Engineer: A proline at the start of a helix marks this site on the target, a carboxyltransferase domain-containing protein from Gammaproteobacteria. The binder is a nanobody, and both chains are numbered sequentially.

Target: MKPRIEVVAIDCLMLRLFDDIAESNMPWMLAASERLRASFAGQLIDLVPSYTTLMVHYDLLALSPAQARELINQALTGLQP

Starting binder: EVQLVESGGGTVQPGGSLRLSCEVSGTSFRLELMGWDRQAPGKQRELVATITSSGSIYYADSVKGRFAISRDKDKNTVYLEMNNLKPEDTAVYYCDVFPKEGGWIDLGDSWGQGTQVTVSS

Folding the sequences together gives this model.
């Protein structure tokens, strides 16, 4: 799965996993959330899911934007619901 | 076709100064985040500084007051003025860029090879 990513603040990225709202998204959203929490671990300030998006707020003291993007790519590679 | 050119590294004595620059070409995207990471031998890569398109800036505590980041408002170019350099600043410095939004840009090995900064007595 390859999300679209938008920079929403210096330390905050919006991941769009789906284009349309559907109940079938929920297992994917939960799986992605678990993978992202595990990948970022203590370097995550907040993870806020919505219908089609996940907002990742991470610690710039610990991670650069490049490192955050890499963690997202690794977390979502091979994702299954 | 995105290309990134880092320059300005070198060898200086403690207390010296260097100015790094990074020019990004081959894209029509406006870059939102531009910044600098560094990696010393045997250490993990760490954020040095980053700047947004609106001019908000973040500095790592270890470089505050000594380094200044800036970007050209009309070009995809970011600069790092490094003053009062110390031996612990010795590292490879990498330019890091992030567009506002869009499809993925493949940022693999083709993005920055870094520029070496060596501070030695």

Analyst: That proline is the target's Pro65, next to a nonpolar patch formed by its Ile5, Val7, Ile10 and Leu13. Every structure and binding effect here is computed, and none is measured.

Engineer: Does the first candidate, with threonine in place of Ser56 in the binder's CDR2 and serine in place of Trp104 in CDR3, improve binding, or is it a liability?

Analyst: It improves predicted binding and becomes the working design. Position 56 only grazes the target's Ile10 either way. Trp104 lies against the target's Pro3, Ile5, Arg69 and Asn73, while serine makes no lasting contact. The binder's Asp96 gains a hydrogen bond to target Ser64, but neither replacement can be credited alone.

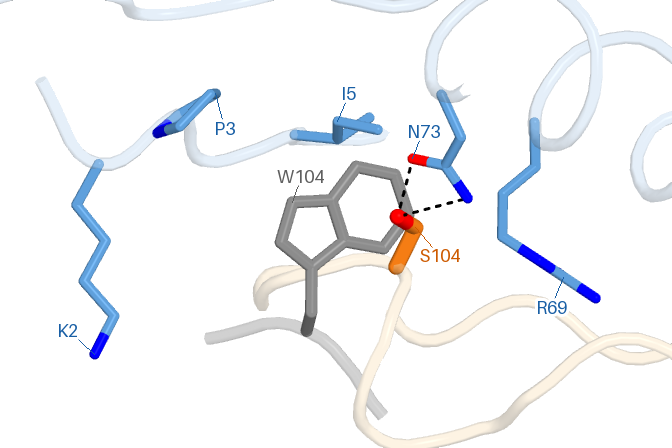
Serine in place of Trp104 near target Pro3, Ile5, Arg69 and Asn73, with the old side chain gray, the new one orange and target residues blue. Throughout, dashed lines are the polar contacts of just the one model drawn; a bond that most other predictions lack is treated as absent in the text.

Engineer: What follows from glycine in place of Leu33 in CDR1 and tryptophan in place of Tyr58 in CDR2?

Analyst: Predicted binding becomes far weaker, with no reliable pose. Leu33 covers the target's Val7, Ile10 and Pro65, and Tyr58 meets its Leu60 and Leu61. Glycine may leave a hollow, or tryptophan may crowd its neighbours.

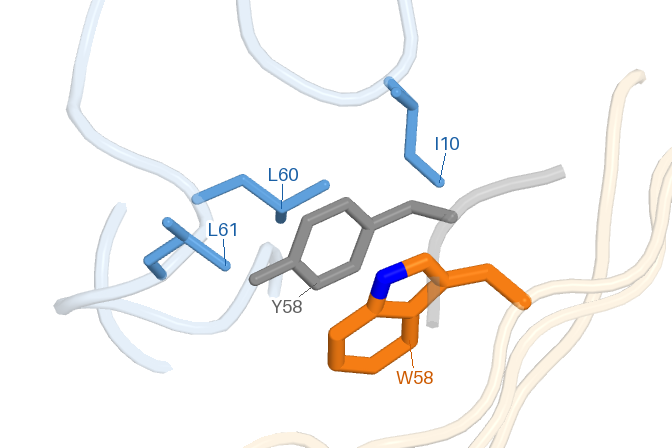
Tryptophan in place of Tyr58, with target Ile10, Leu60 and Leu61.

Engineer: Does tyrosine in place of Phe98 in CDR3 disrupt association?

Analyst: Yes, severely in the prediction, which finds no convincing complex. Phe98 nestles among the target's Ile5, Val7, Leu13, Pro65 and Arg69. Tyrosine adds only a hydroxyl, so this largely nonpolar pocket probably lacks room or a partner for it.

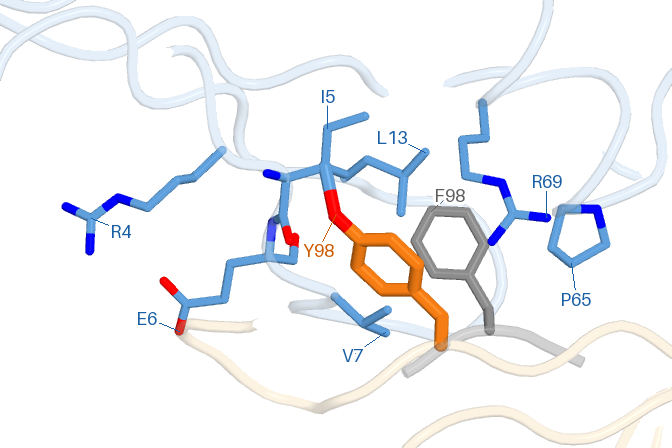
Tyrosine in place of Phe98, with target Ile5, Val7, Leu13, Pro65 and Arg69.

Engineer: True or false: with serine in place of Asp96, at the base of CDR3, the candidate binds less well than the working design.

Analyst: False; it is predicted to bind about as well, and the working design stays. Aspartate hydrogen-bonds to the target's Ser64 and Ala66 backbone, while serine just brushes Ala66. Those bonds appear dispensable.

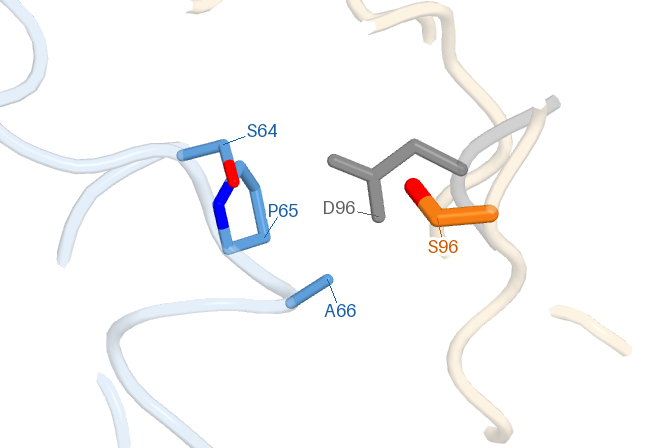
Serine in place of Asp96, with target Ser64, Pro65 and Ala66.

Engineer: Is valine in place of Thr56 a help or a liability?

Analyst: Neither; it is computed to be neutral and is not kept. Both similarly shaped side chains merely skim the target's Ile10, so the hydroxyl seems unimportant.

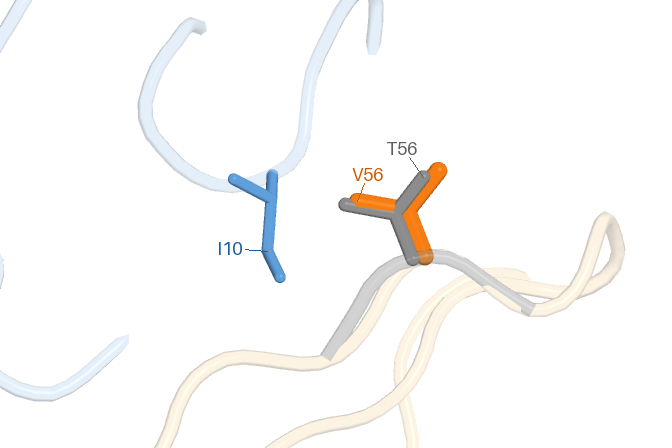
Valine in place of Thr56, with target Ile10.

Engineer: What do arginine in place of Thr50 in CDR2 and methionine in place of Leu107 in CDR3 do to binding?

Analyst: Predicted binding is essentially unchanged, so neither stays. Arginine keeps threonine's contact with target Ile10, and methionine loses leucine's faint touch on target Arg69. The pose shifts, bringing the binder's Tyr58 onto Ile10 but pulling its Leu33 off target Val7 and Pro65.

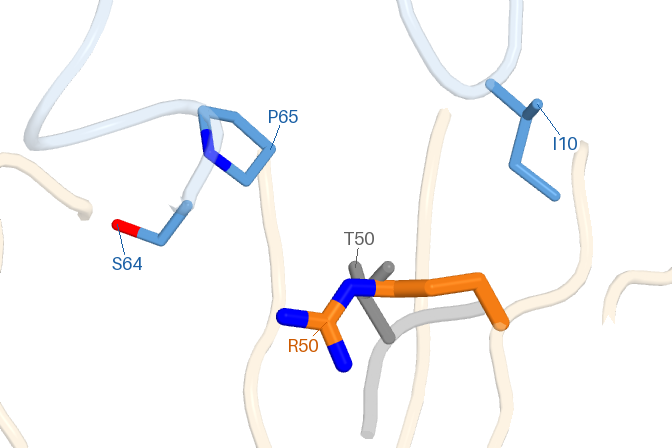
Arginine in place of Thr50, with target Ile10, Ser64 and Pro65.

Engineer: Do aspartate in place of Val97 and isoleucine in place of Pro99, both in CDR3, disrupt association?

Analyst: Yes, predicted association is far worse, without a dependable pose. Val97's backbone hydrogen-bonds to target Arg69, and Pro99 grazes target Val7. They flank the binder's Phe98, so a new charge or an altered backbone might unseat it.

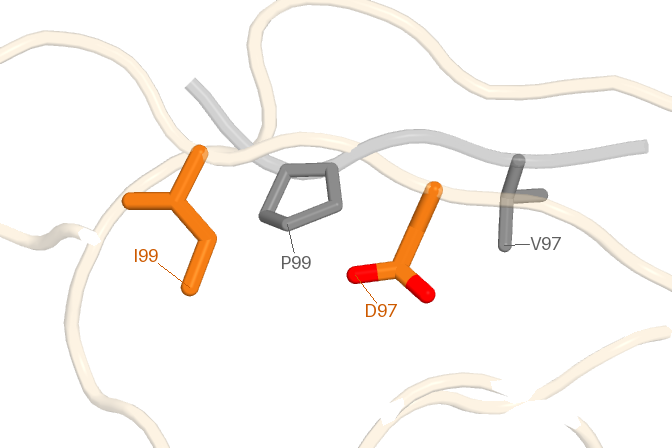
Aspartate in place of Val97 and isoleucine in place of Pro99, with no target residue close enough to draw.

Engineer: True or false: leucine in place of Glu32 in CDR1, with asparagine in place of Asp109 in CDR3, weakens binding.

Analyst: True, the candidate is predicted to bind less well. Glu32 rests on target Val7; leucine does not, and position 109 makes no steady contact either way. The pose moves, and the binder's Leu33 leaves Val7 while its Thr52 leaves target Ile10. New contacts from the binder's Leu107 apparently do not compensate.

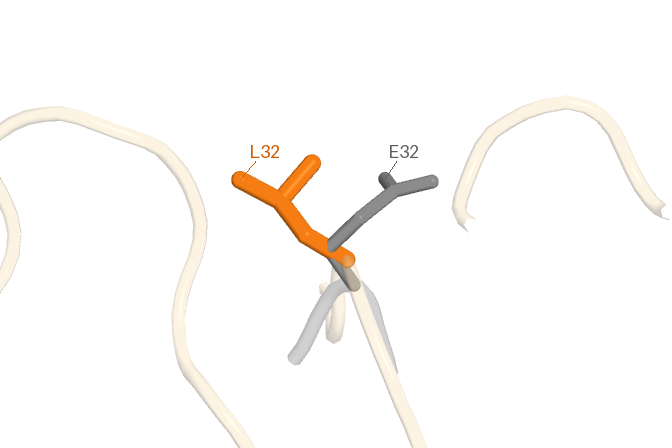
Leucine in place of Glu32, with the old binder laid onto the new pose and no target residue close enough to draw.

Engineer: Does aspartate in place of Glu32, with serine in place of Asp96, help or hurt?

Analyst: It is a predicted liability. Aspartate still meets target Val7, but the binder's Lys100 loses its hydrogen bonds to that residue's backbone, and serine again gives up Asp96's bonds. Since serine alone is neutral, suspicion falls on the shorter acid or the combination.

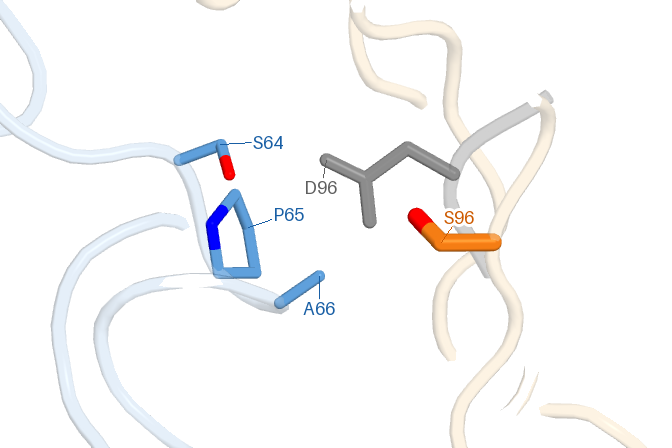
Serine in place of Asp96, with target Ser64, Pro65 and Ala66.

Engineer: What comes of phenylalanine in place of Leu33 and leucine in place of Phe98?

Analyst: Binding is expected to weaken greatly, and no trustworthy pose emerges. Both original residues contact the target's Val7 and Pro65. The exchange keeps them nonpolar, which suggests that shape matters too.

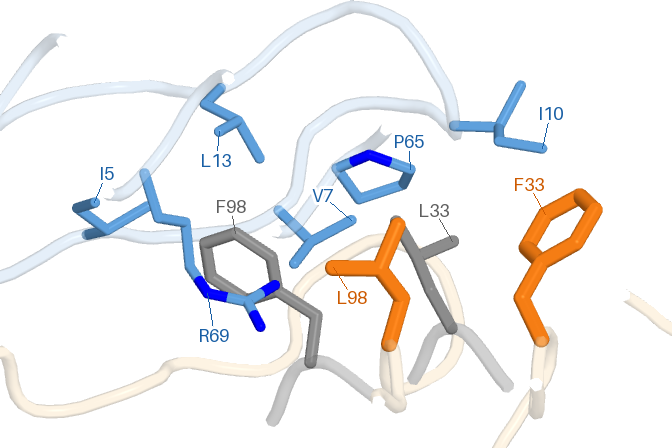
Phenylalanine in place of Leu33 and leucine in place of Phe98, with target Ile5, Val7, Ile10, Leu13, Pro65 and Arg69.

Engineer: Does arginine in place of Phe98 disrupt association?

Analyst: Yes, drastically in the model, leaving the pose uncertain. It would put a positive charge where the ring meets nonpolar side chains, beside the target's own positive Arg69, which is probably costly.

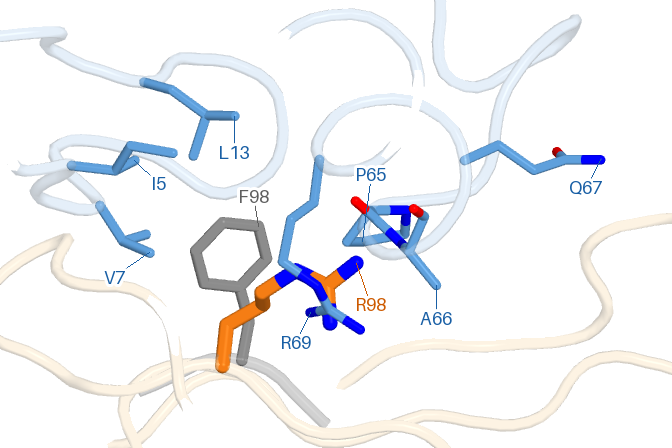
Arginine in place of Phe98, laid onto the earlier design's pose, with target Val7, Leu13, Pro65 and Arg69.

Engineer: True or false: phenylalanine in place of Glu32, with isoleucine in place of Thr50, weakens binding.

Analyst: True, predicted binding falls. Phenylalanine keeps the contact with target Val7, while isoleucine trades the target's Ile10 for its Leu60 and Pro65. The binder's Leu33, Thr52 and Tyr58 all lose contacts, so the extra bulk may disturb neighbouring packing.

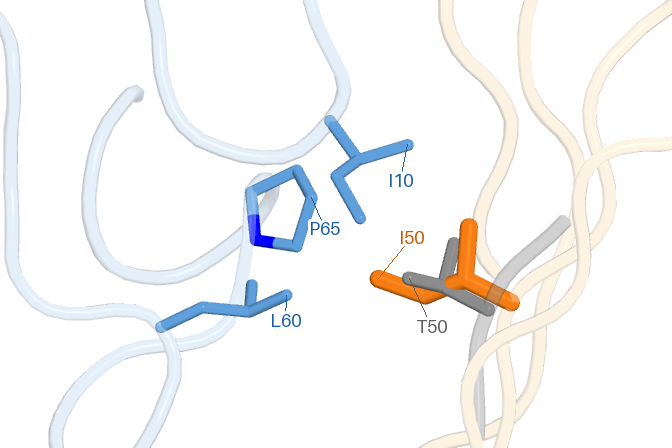
Isoleucine in place of Thr50, with target Ile10, Leu60 and Pro65.

Engineer: Are leucine in place of Thr52 in CDR2 and asparagine in place of Gly102 in CDR3 an improvement or a liability?

Analyst: A liability, by prediction. Leucine loses threonine's hold on target Ile10, while position 102 keeps its backbone bond to target Ile5. The binder's Leu33 also slips off the target's Val7 and Ile10, which may outweigh a new salt bridge from binder Glu101 to target Arg4.

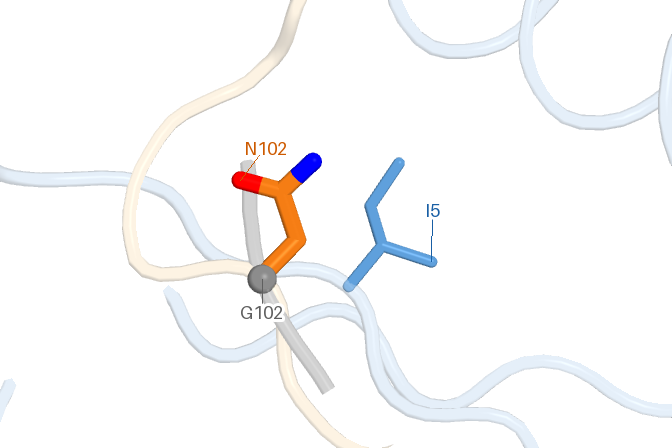
Asparagine in place of Gly102, with target Ile5.

Engineer: What consequence does glycine in place of Asp96 have?

Analyst: Computed binding becomes far weaker, with no settled pose. Losing aspartate's bonds to the target's Ser64 and Ala66 cannot explain it, since serine loses them too. Glycine's flexibility may loosen the base of CDR3.

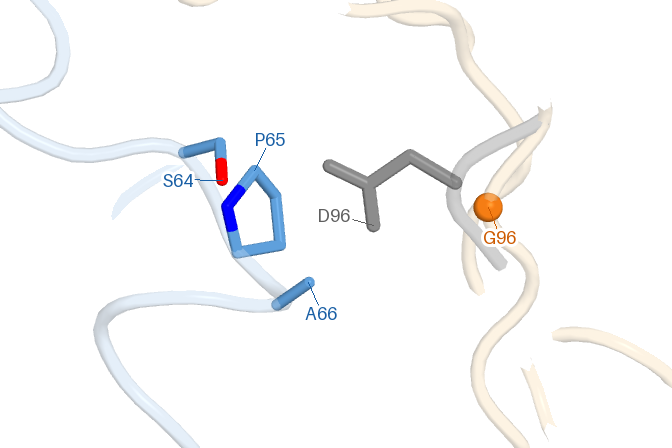
Glycine in place of Asp96, laid onto the earlier design's pose, with target Ser64, Pro65 and Ala66.

Engineer: Do alanine in place of Val97 and asparagine in place of Asp109 disrupt association?

Analyst: No, predicted association is about the same, and the working design stands. Position 97's backbone bond to target Arg69 fades to a touch, and asparagine brushes target Glu70. The binder's Asp96 swaps its bond to target Ser64 for a salt bridge with Arg69, perhaps an even trade.

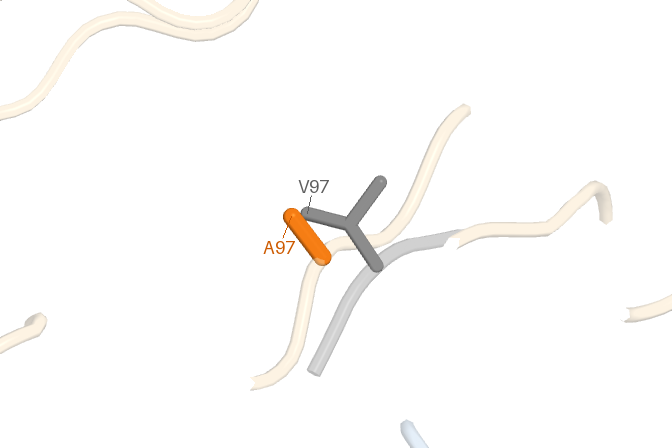
Alanine in place of Val97, with no target residue close enough to draw.

Engineer: True or false: lysine in place of Asp96, with methionine in place of Lys100 in CDR3, weakens binding.

Analyst: True, predicted binding is far poorer, and the binder cannot be placed reliably. Lys100 bonds to target Val7 through its backbone, which methionine could also do. A long positive side chain at 96, near target Arg69, is a plausible cause, though not isolated.

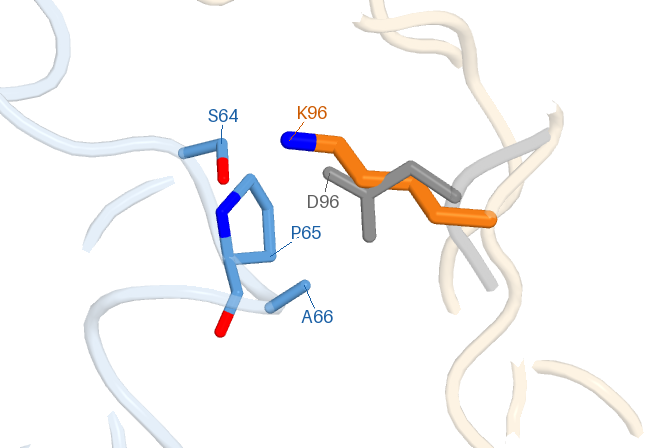
Lysine in place of Asp96, laid onto the earlier design's pose, with target Ser64, Pro65 and Ala66.

Engineer: Does tyrosine in place of Phe98, with arginine in place of Asp109, help or hurt?

Analyst: It hurts predicted binding badly, leaving no credible pose. Asp109 has no steady contact to lose. Tyrosine alone has the same effect, so arginine evidently offers no rescue.

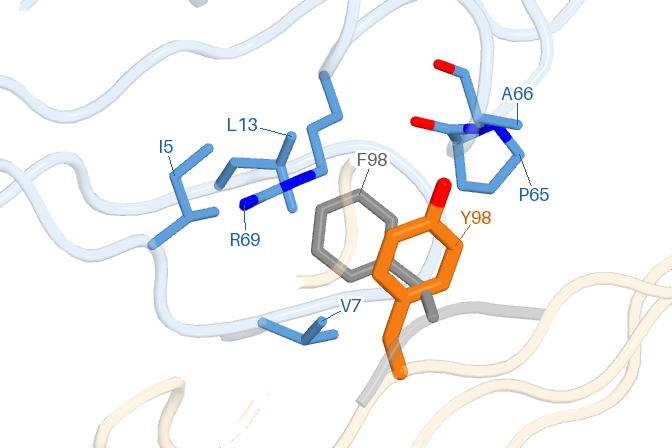
Tyrosine in place of Phe98, with target Ile5, Val7, Leu13, Pro65, Ala66 and Arg69.

Engineer: What consequence does tyrosine in place of Thr50 have?

Analyst: Predicted binding becomes far stronger, and this is the new working design. Threonine touches target Ile10, whereas tyrosine lies against the target's Ser64 and Pro65. The binder's Tyr58 moves onto Ile10, and its Asp96 forms a salt bridge with target Arg69. A flat ring probably covers the start of the helix better than threonine, arginine or isoleucine does.

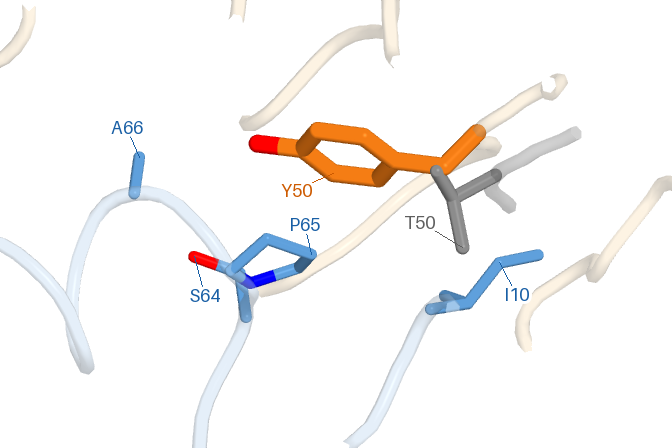
Tyrosine in place of Thr50, with target Ile10, Ser64, Pro65 and Ala66.

Engineer: Do serine in place of Asp96 and alanine in place of Pro99 disrupt association?

Analyst: No, predicted association improves, and both are kept. Serine gives up the salt bridge and only skims the target's Ala66 and Arg69, while alanine loses proline's slight touch on target Val7. The binder's Phe98 gains target Ala66, its Ser104 meets target Arg4, and its Ile105 forms a backbone bond with target Ile5. Removing proline may let CDR3 settle, but serine's earlier neutrality comes from a design without Tyr50, so the credit remains uncertain.

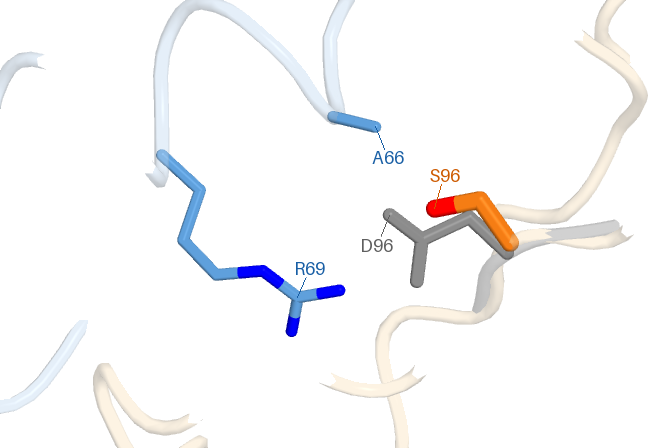
Serine in place of Asp96, with target Ala66 and Arg69.

Engineer: Which design is best overall?

Analyst: That last candidate, carrying Tyr50, Thr56, Ser96, Ala99 and Ser104. It is predicted to bind far better than the start, with a confidently modelled interface.

Final binder: EVQLVESGGGTVQPGGSLRLSCEVSGTSFRLELMGWDRQAPGKQRELVAYITSSGTIYYADSVKGRFAISRDKDKNTVYLEMNNLKPEDTAVYYCSVFAKEGGSIDLGDSWGQGTQVTVSS

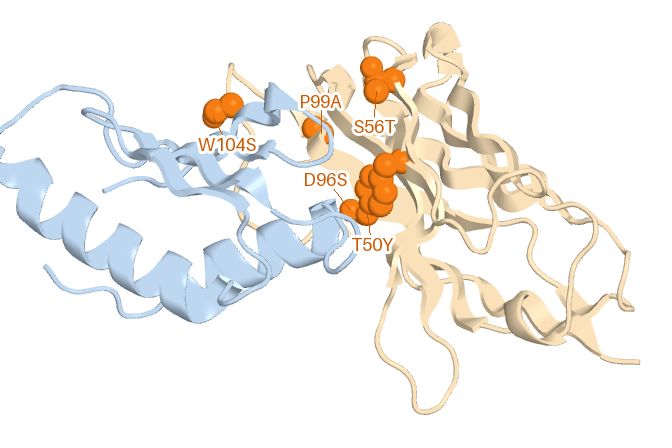
The whole final complex, with the target pale blue, the binder pale orange and side chains that differ from the start as orange spheres.

Engineer: What does this target want from a binder?

Analyst: The predictions favor phenylalanine at 98, among the target's Val7, Leu13, Pro65 and Arg69, and tyrosine at 50, over its Ser64 and Pro65. They favor keeping the binder's Glu32 and Leu33 on target Val7, and its Thr52 and Tyr58 on target Ile10, though that evidence comes from paired replacements. Small side chains suit 96, 99 and 104, in a CDR3 whose backbone pairs with target Ile5. They argue against a hydroxyl or positive charge at 98, glycine at 96, and changes that pull Leu33 away from Val7.